Side-chain changes in a minibinder designed against a Bacillota protein

The target was a large polyvalent protein-associated domain-containing protein from Bacillota.

Target sequence: MNNQNETAQLRFLEETAIRLRQNGFTVEPIEDHHLPVCWEKGRLCRVSGKGSVLYRQENVDSIRAQDALQTVIDTAKMTSEYMAILETAPRLKASGLDGDYRILADFGDAVLAGHPTEHGVQFVTWEWDYDREGVHHGHYFQDDYDAAKRDFTVRGGLVQKGALFEPEQLAEIYRALAFVREQDETLSCGRDQELAELMEQVDGLLPADAPRQRDAPEQSGMTMK

Starting binder: MRLLKFLKEFNVGDYQFRLVRDPDDPDKYLVVYRPGDEIHVIIVDDDDEEEVKAALEALLKEA

In silico complex, binder last:
């Protein structure tokens, strides 16, 4: 058995525990490379050191428990991504920069850094100096990896800022598309299908609990129907 | 997980797996299977059956 692999799994589970506590879950001590997760007054699931989530059907019977389970899955997914990068990330060496910052991504003039702390990894984006010996104009995201990642892609020139929408904007686009499909009686089948496909794409970018207004609302972290 | 619409069912070894879309991430998928009393959810990056099967075979080879 590879000791480095097991050690990386434990670091991942420790970070996941920190993130889950911040999201209102209770966690129990790691056992056999699994993190037990409790929600409200009982066991919800456990997270494996390899990033999978394991649950008993009887513990996830309600819509609210399914939404909680999806939050655990989302947390494990996000944490697995940046912790895997961190395992081999080089130290960000920059003039005047104190602390243990690790380079998670580097493109163009932008760098995405992770800073391991006892309260979890903290994320920052910087702009390289023209000689790449220093960084400046830091944007600080605390524990918000997704926001830091998005900011990095814009600062690095990989994506135009206008091509990225916030969840509220996506929900508004979704509702506008639904309105057109309901109200425009002149839509051809082909045009209606194009709008339906666009709505599916937008829907896939929204959190499961985001309001969509086309259907009778039932929050659906593990959405079906 | 009756709230998730699965895309495909397939077998790896003795287990049947269900591929589902991650409702919170359009670039990710979930693979769900039940080897015993617990349901296992695995996050994967691709919906291509052959690539997912290869990843599952690797994961099932415990280190």
């Amino acid at each position: 058995m590879n000791n480095q692999n097991e050690t990386a799994q434990l670091r991942f589970l420790e970070e996941t525990a920190i993130r889950l506590r911040q999201n209102g879950f209770t966690v129990e001590p790691i056992e056999d490379h699994h993190l037990p997760v409790c929600w409200e007054k009982g066991r919800l699931c456990r997270v494996s050191g390899k990033g999978s989530v394991l649950y008993r059907q009887e513990n996830v019977d309600s819509i609210r428990a399914q939404d909680a389970l999806q939050t655990v899955i989302d947390t494990a997914k996000m944490t697995s991504e940046y912790m895997a990068i961190l395992e081999t990330a080089p130290r960000l060496k920059a003039s005047g920069l104190d602390g243990d910052y690790r380079i998670l991504a580097d493109f163009g003039d932008a760098v995405l850094a992770g800073h391991p702390t006892e309260h979890g990894v903290q994320f920052v984006t910087w702009e390289w100096d023209y000689d790449r010996e220093g960084v400046h104009h830091g944007h600080y995201f605390q524990d918000d990896y997704d926001a830091a990642k998005r900011d990095f892609t814009v600062r690095g020139g990989l994506v135009q800022k206008g091509a990225l929408f916030e969840p509220e904007q996506l929900a508004e686009i979704y509702r506008a598309l639904a309105f057109v499909r309901e109200q425009d009686e002149t839509l051809s089948c082909g045009r209606d299908q194009e709008l339906a496909e666009l709505m599916e794409q937008v829907d896939g970018l929204l959190p499961a609990d985001a309001p969509r207004q086309r259907d009778a609302p039932e929050q659906s972290g593990m959405t079906m129907k | 997980m009756r709230l998730l619409k699965f895309l495909k069912e397939f077998n790896v070894g003795d287990y049947q797996f269900r591929l589902v879309r991650d409702p919170d991430d359009p670039d990710k998928y979930l693979v769900v299977y039940r080897p015993g009393d617990e349901i296992h959810v695995i996050i994967v990056d691709d919906d291509d059956e052959e690539e997912v099967k290869a990843a599952l075979e690797a994961l099932l080879k415990e280190a």

All structures and outcomes described here were predicted by computation, and none was measured.

1. The first variant changed binder aspartate 25 to valine and glutamate 38 to lysine. Asp25 had formed a salt bridge with target Lys77, and Glu38 had paired with target Arg46 while resting against Leu54, Tyr55 and Arg56. The modelled interaction became much weaker, and the binder could not be placed reliably. Removing two acids and putting a lysine near two target arginines probably spoiled the charge match.

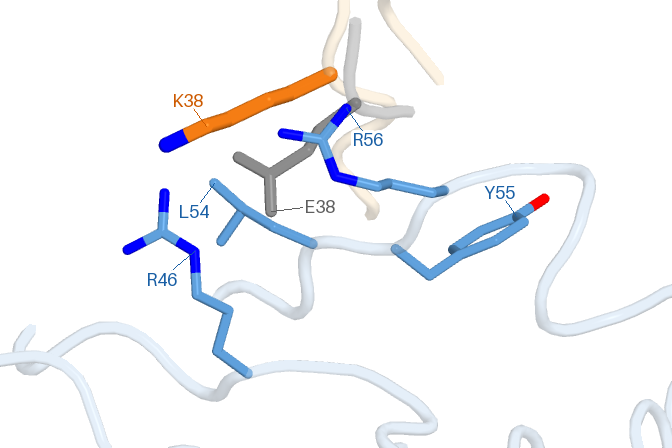
Binder glutamate 38 to lysine, overlaid on the earlier pose near target Arg46 and Arg56, with the old side chain gray, the new one orange and target residues blue. In every panel, a dashed line is a polar contact in that particular model; a bond that most other predictions lack is treated as absent in the text.

2. The starting binder next received arginine 2 to glutamate, aspartate 24 to leucine and isoleucine 42 to phenylalanine. Arg2 had no consistent contact, Asp24 lay against the like-charged target Asp74, and Ile42 grazed target Ser52. The result was a far weaker modelled interaction with no dependable pose. The old contacts did not explain this loss.

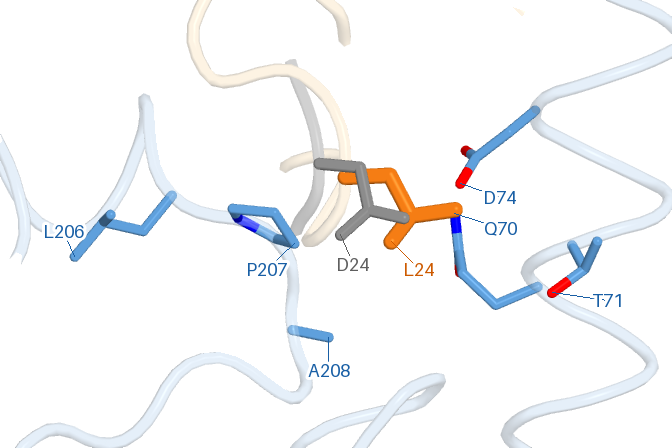
Binder aspartate 24 to leucine, overlaid on the earlier pose near target Gln70, Thr71 and Asp74.

3. Binder arginine 2 to histidine was combined with glutamate 62 to lysine. Arg2 had no regular partner, whereas Glu62, on the binder's helix, formed a salt bridge with target Lys50. Again the modelled interaction weakened sharply and the pose was uncertain. Repulsion between the two lysines may have contributed, and the starting design remained the running best.

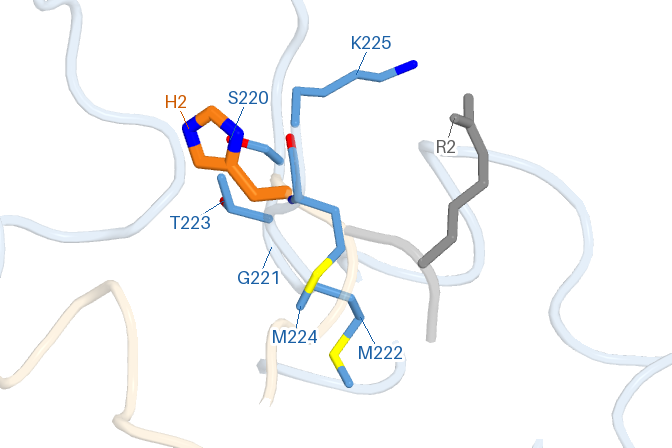
Binder arginine 2 to histidine, overlaid on the earlier pose with target residues Ser220 to Lys225.

4. Binder aspartate 24 to arginine was tried alone, at the loop position facing target Asp74. The modelled interaction grew stronger, and this variant became the running best. In a shifted pose, Arg24 formed salt bridges with target Asp67 and Asp74, hydrogen-bonded to Thr71 and the Asp67 backbone, and lay along Gln70. Replacing repulsion with attraction on this acidic helix face was the likely cause.

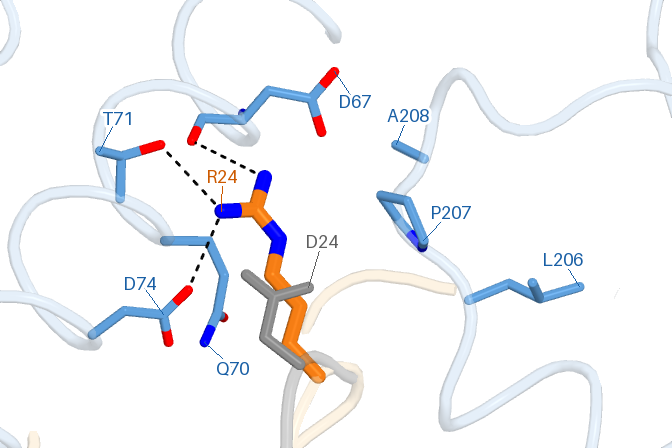
Binder aspartate 24 to arginine, with target Asp67, Gln70, Thr71 and Asp74.

5. Another single change took binder glutamate 38 to methionine. The glutamate had paired with target Arg46 and leaned on Leu54 and Tyr55. This variant had a weaker modelled interaction and was dropped. Met38 kept both packing contacts and added target Arg56, but could not form the salt bridge, suggesting that the negative charge was worth more than extra nonpolar contact.

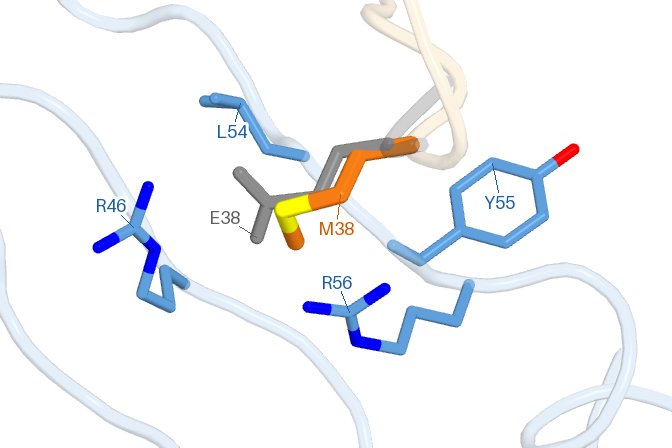
Binder glutamate 38 to methionine, with target Arg46, Leu54, Tyr55 and Arg56.

6. This variant changed binder proline 23 to alanine, aspartate 37 to glutamate and valine 41 to leucine. Pro23 had touched target Gln70, Asp37 had paired with Arg56, and Val41, on the fourth strand, had contacted Tyr55 and Ile73 while hydrogen-bonding to Val53 through the backbones. The modelled interaction was essentially unchanged, so the running best stood. Ala23 and Glu37 only brushed the target, and Leu41 lost Tyr55. The pose moved, and a new salt bridge from binder Asp27 to target Lys77 may have offset these losses and that of Arg24's bridge to Asp67.

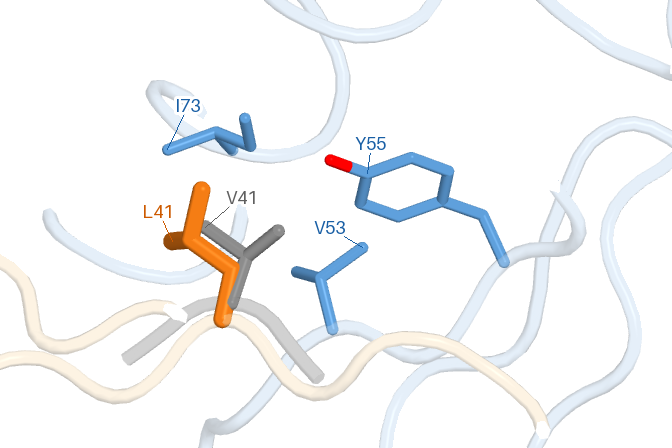
Binder valine 41 to leucine, with target Val53, Tyr55 and Ile73.

7. Binder aspartate 25 to serine, lysine 28 to asparagine and histidine 40 to arginine came together. Asp25 and Lys28 had both met target Lys77, the former through a salt bridge, and His40 had rested on target Leu54. The modelled interaction held about level, and the changes were not kept. Ser25 hydrogen-bonded to Lys77, Asn28 lost regular contact, and Arg40 retained Leu54 while hydrogen-bonding to target Ser52. Gains and losses apparently balanced as the binder shifted.

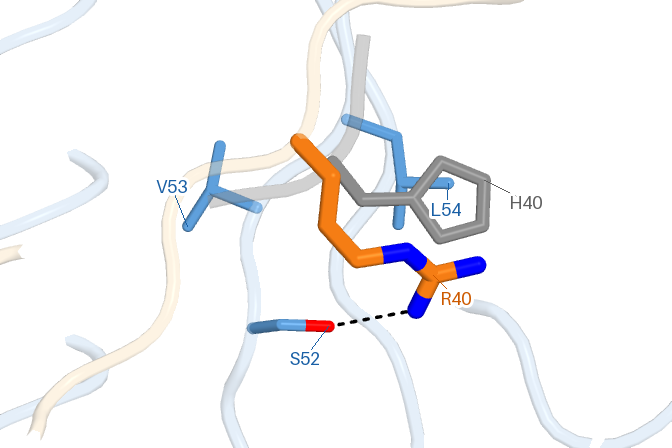
Binder histidine 40 to arginine, with target Ser52, Val53 and Leu54.

8. The next changes were binder arginine 2 to lysine, aspartate 37 to asparagine and isoleucine 39 to leucine. Arg2 had grazed target Ile63, Gln66 and Asp67, and Asp37 had paired with Arg56. Ile39 had contacted target Tyr55 and Gln57, with a backbone hydrogen bond to Tyr55. A much weaker modelled interaction followed. Lys2 had no stable partner, Asn37 offered Arg56 only a hydrogen bond, Leu39 lost Gln57, and Arg24 lost its bridge to Asp67. These losses may have accumulated.

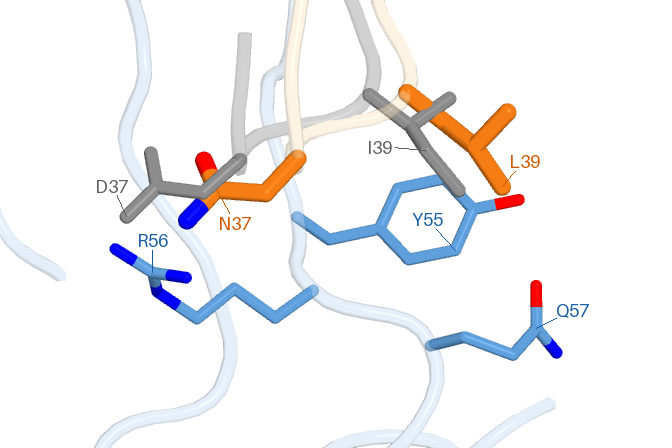
Binder isoleucine 39 to leucine and aspartate 37 to asparagine, with target Tyr55, Arg56 and Gln57.

9. Binder arginine 24 to leucine accompanied isoleucine 39 to leucine and glutamate 62 to tyrosine. Arg24 had bridged target Asp67 and Asp74, Ile39 had lain against Tyr55 and Gln57, and Glu62 had paired with Lys50. The modelled interaction was far weaker, leaving no trustworthy pose. Losing charged partners at two separate sites was a plausible cause, although Leu39 could also have contributed.

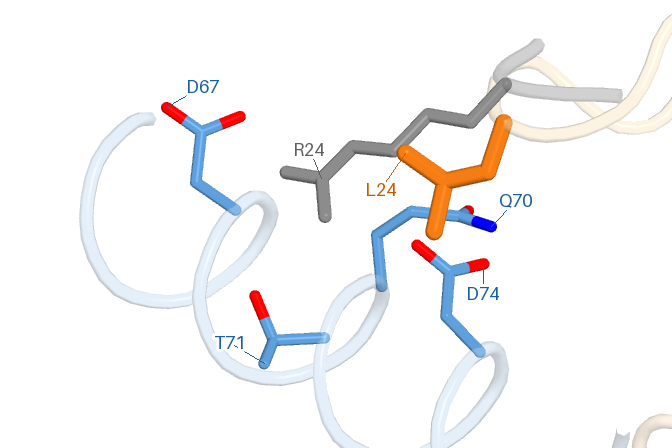
Binder arginine 24 to leucine, overlaid on the earlier pose near target Asp67, Gln70, Thr71 and Asp74.

10. Binder aspartate 37 to glycine was paired with valine 41 to leucine. Asp37 had bridged to target Arg56, while Val41 had touched Tyr55 and Ile73 and bonded to the Val53 backbone. The modelled interaction weakened, and the running best was retained. Gly37 made only glancing contact, and Leu41 again lost Tyr55. Because the contacts shifted much as in variant 6, the missing acid at position 37 was the likelier cause, though not an isolated one.

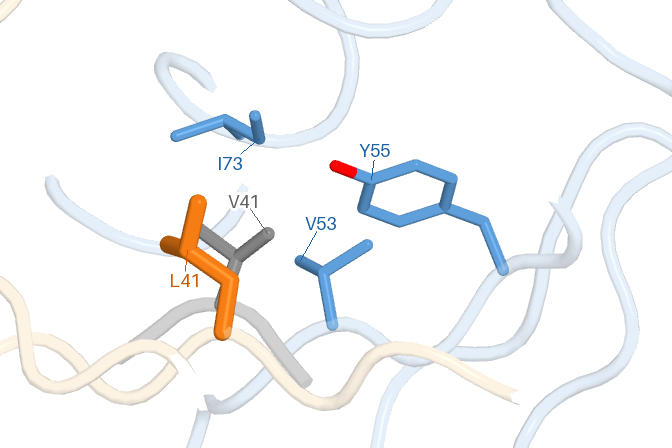
Binder valine 41 to leucine, beside target Val53, Tyr55 and Ile73.

11. This variant carried binder leucine 30 to methionine, isoleucine 43 to leucine and glutamate 62 to glutamine. Leu30 had skimmed target Gln70 and Ile73, Ile43 had contacted Ile73 and Lys77, and Glu62 had paired with Lys50. The modelled interaction stayed much the same, and variant 4 remained the running best. Met30 reached Ile73 as Leu43 left it, a possible compensation. Gln62 only grazed Lys50, so that salt bridge seemed dispensable here.

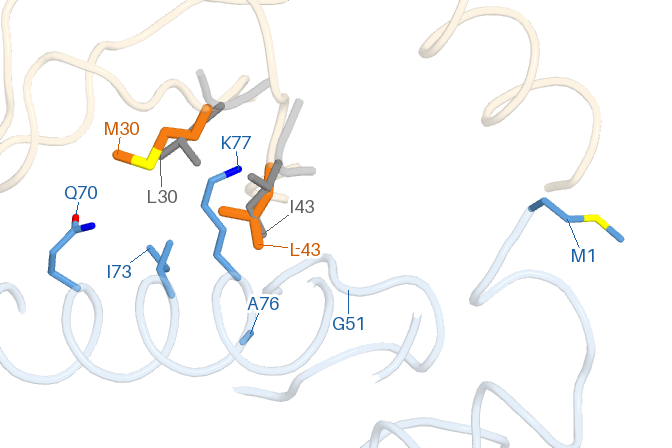
Binder isoleucine 43 to leucine and leucine 30 to methionine, with target Gln70, Ile73, Ala76 and Lys77.

12. The changes here were binder leucine 30 to tyrosine, on the third strand, and leucine 59 to tyrosine, on the helix. Leu30 had lightly touched target Gln70 and Ile73, and Leu59 had just reached Lys50. The pair strengthened the modelled interaction and entered the running best. Tyr30 settled against Ile73, while Tyr59 contacted Lys50 and hydrogen-bonded to target Ser52. The pose shifted, and binder Lys28 gained a salt bridge with target Asp74. The larger rings probably filled gaps, but their contributions could not be separated.

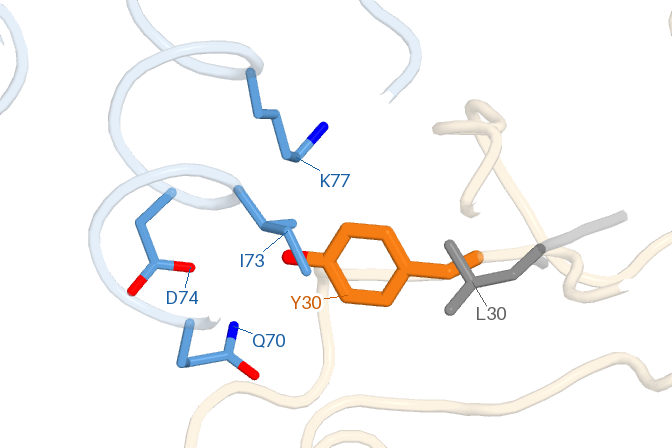
Binder leucine 30 to tyrosine, with target Gln70, Ile73, Asp74 and Lys77.

13. Binder histidine 40 to leucine and valine 44 to methionine altered the fourth strand. His40 had rested on target Leu54, and Val44 had grazed Lys77. The modelled interaction became far weaker, with no reliable placement. Since arginine had been tolerated at position 40, that site may prefer a polar side chain, but Met44 could equally have been responsible.

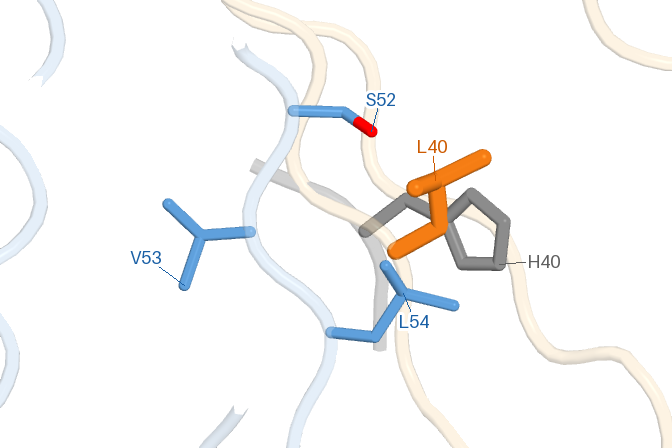
Binder histidine 40 to leucine, with target Ser52, Val53 and Leu54.

14. Binder methionine 1 to isoleucine was tried with proline 23 to valine. Met1 had nestled against target Tyr55 and Leu69, whereas Pro23 no longer had a consistent contact. The variant showed a much weaker modelled interaction and no settled pose, so variant 12 remained the running best. Both new side chains branch next to the backbone and may have fitted their loops poorly, though no contacts confirmed this.

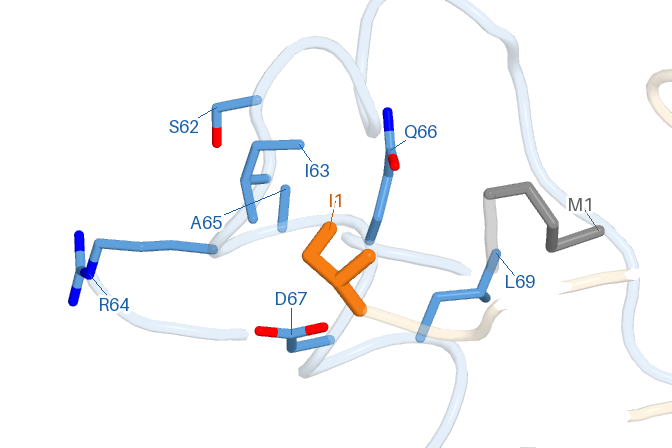
Binder methionine 1 to isoleucine, overlaid on the earlier pose near target Ile63, Gln66 and Leu69.

15. Binder methionine 1 to leucine was combined with leucine 4 to phenylalanine. Met1 had contacted target Tyr55 and Leu69, and Leu4, on the first strand, had no regular partner. A stronger modelled interaction made this the running best. Leu1 lay against target Gln66, and Phe4 brushed Gln70 and Ile73. These modest contacts explained little, but the shifted pose added hydrogen bonds from the backbones of binder Ile43 and Val44 to target Gly51 and Lys77, respectively, which may have helped.

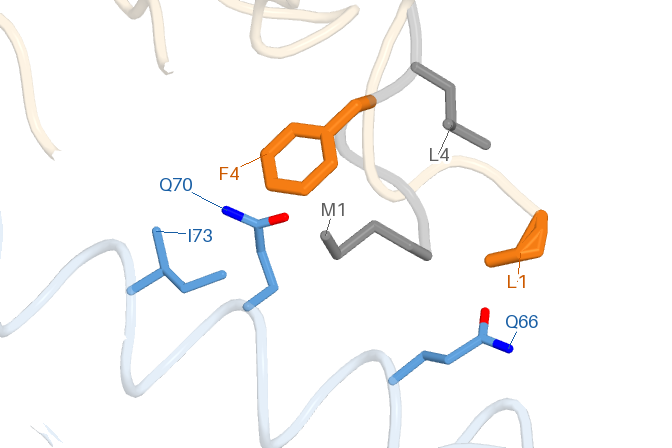
Binder methionine 1 to leucine and leucine 4 to phenylalanine, with the old binder overlaid on the new pose near target Gln66, Gln70 and Ile73.

16. This variant changed binder valine 20 to tyrosine, proline 23 to lysine and valine 41 to leucine. Val20 had no consistent contact, Pro23 grazed target Glu200, and Val41 touched Tyr55 and Ile73 while bonding to the Val53 backbone. The modelled interaction strengthened, and all three changes were kept. Tyr20 still lacked a partner, Lys23 lay against Glu200, and Leu41 added packing with Val53. In the adjusted pose, binder Arg2 paired with target Asp67, and Arg24 traded target Asp203 for Asp74. Better charge matching and packing may both have helped; given variants 6 and 10, any benefit of Leu41 probably depended on its surroundings.

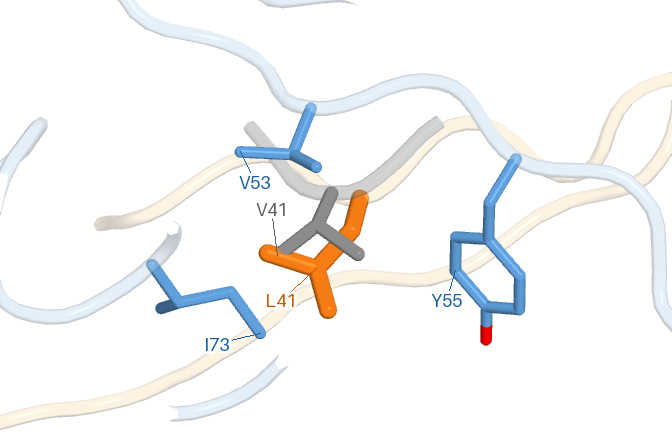
Binder valine 41 to leucine, among target Val53, Tyr55 and Ile73.

Variant 16 was the best overall, with a confidently predicted interface and a far stronger modelled interaction than the starting design. It carried Leu1, Phe4, Tyr20, Lys23, Arg24, Tyr30, Leu41 and Tyr59.

Final binder: LRLFKFLKEFNVGDYQFRLYRDKRDPDKYYVVYRPGDEIHLIIVDDDDEEEVKAALEAYLKEA

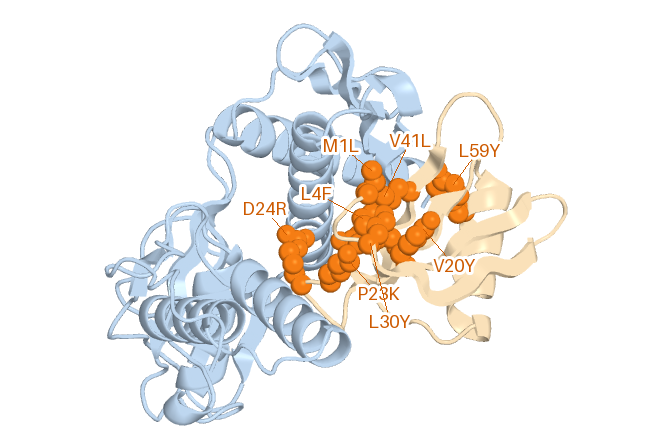
The final complex, with the target pale blue, the binder pale orange and side chains differing from the start as orange spheres.

The predictions favored a binder strand paired with the backbone of target Val53 and Tyr55, with aliphatic side chains at binder positions 39, 41 and 43 covering target Val53, Tyr55 and Ile73. Tyrosines at 30 and 59, introduced together, extended the contact to target Gln70 and Ile73 and to Lys50 and Ser52. The clearest preferences, each isolated by a single change, were arginine at binder position 24, facing target Asp74, and glutamate at 38, facing target Arg46. Binder Arg2 and Lys28 also met the acidic helix, while Asp37, Asp45 and Glu62 matched target Arg56, Lys77 and Lys50.

The predictions argued against an acid at binder position 24 and against removing the acid at 38. With less certainty, because other changes came alongside, they also disfavored a neutral residue at 37, lysine at 62, leucine at 39 or 40, and replacing Arg2.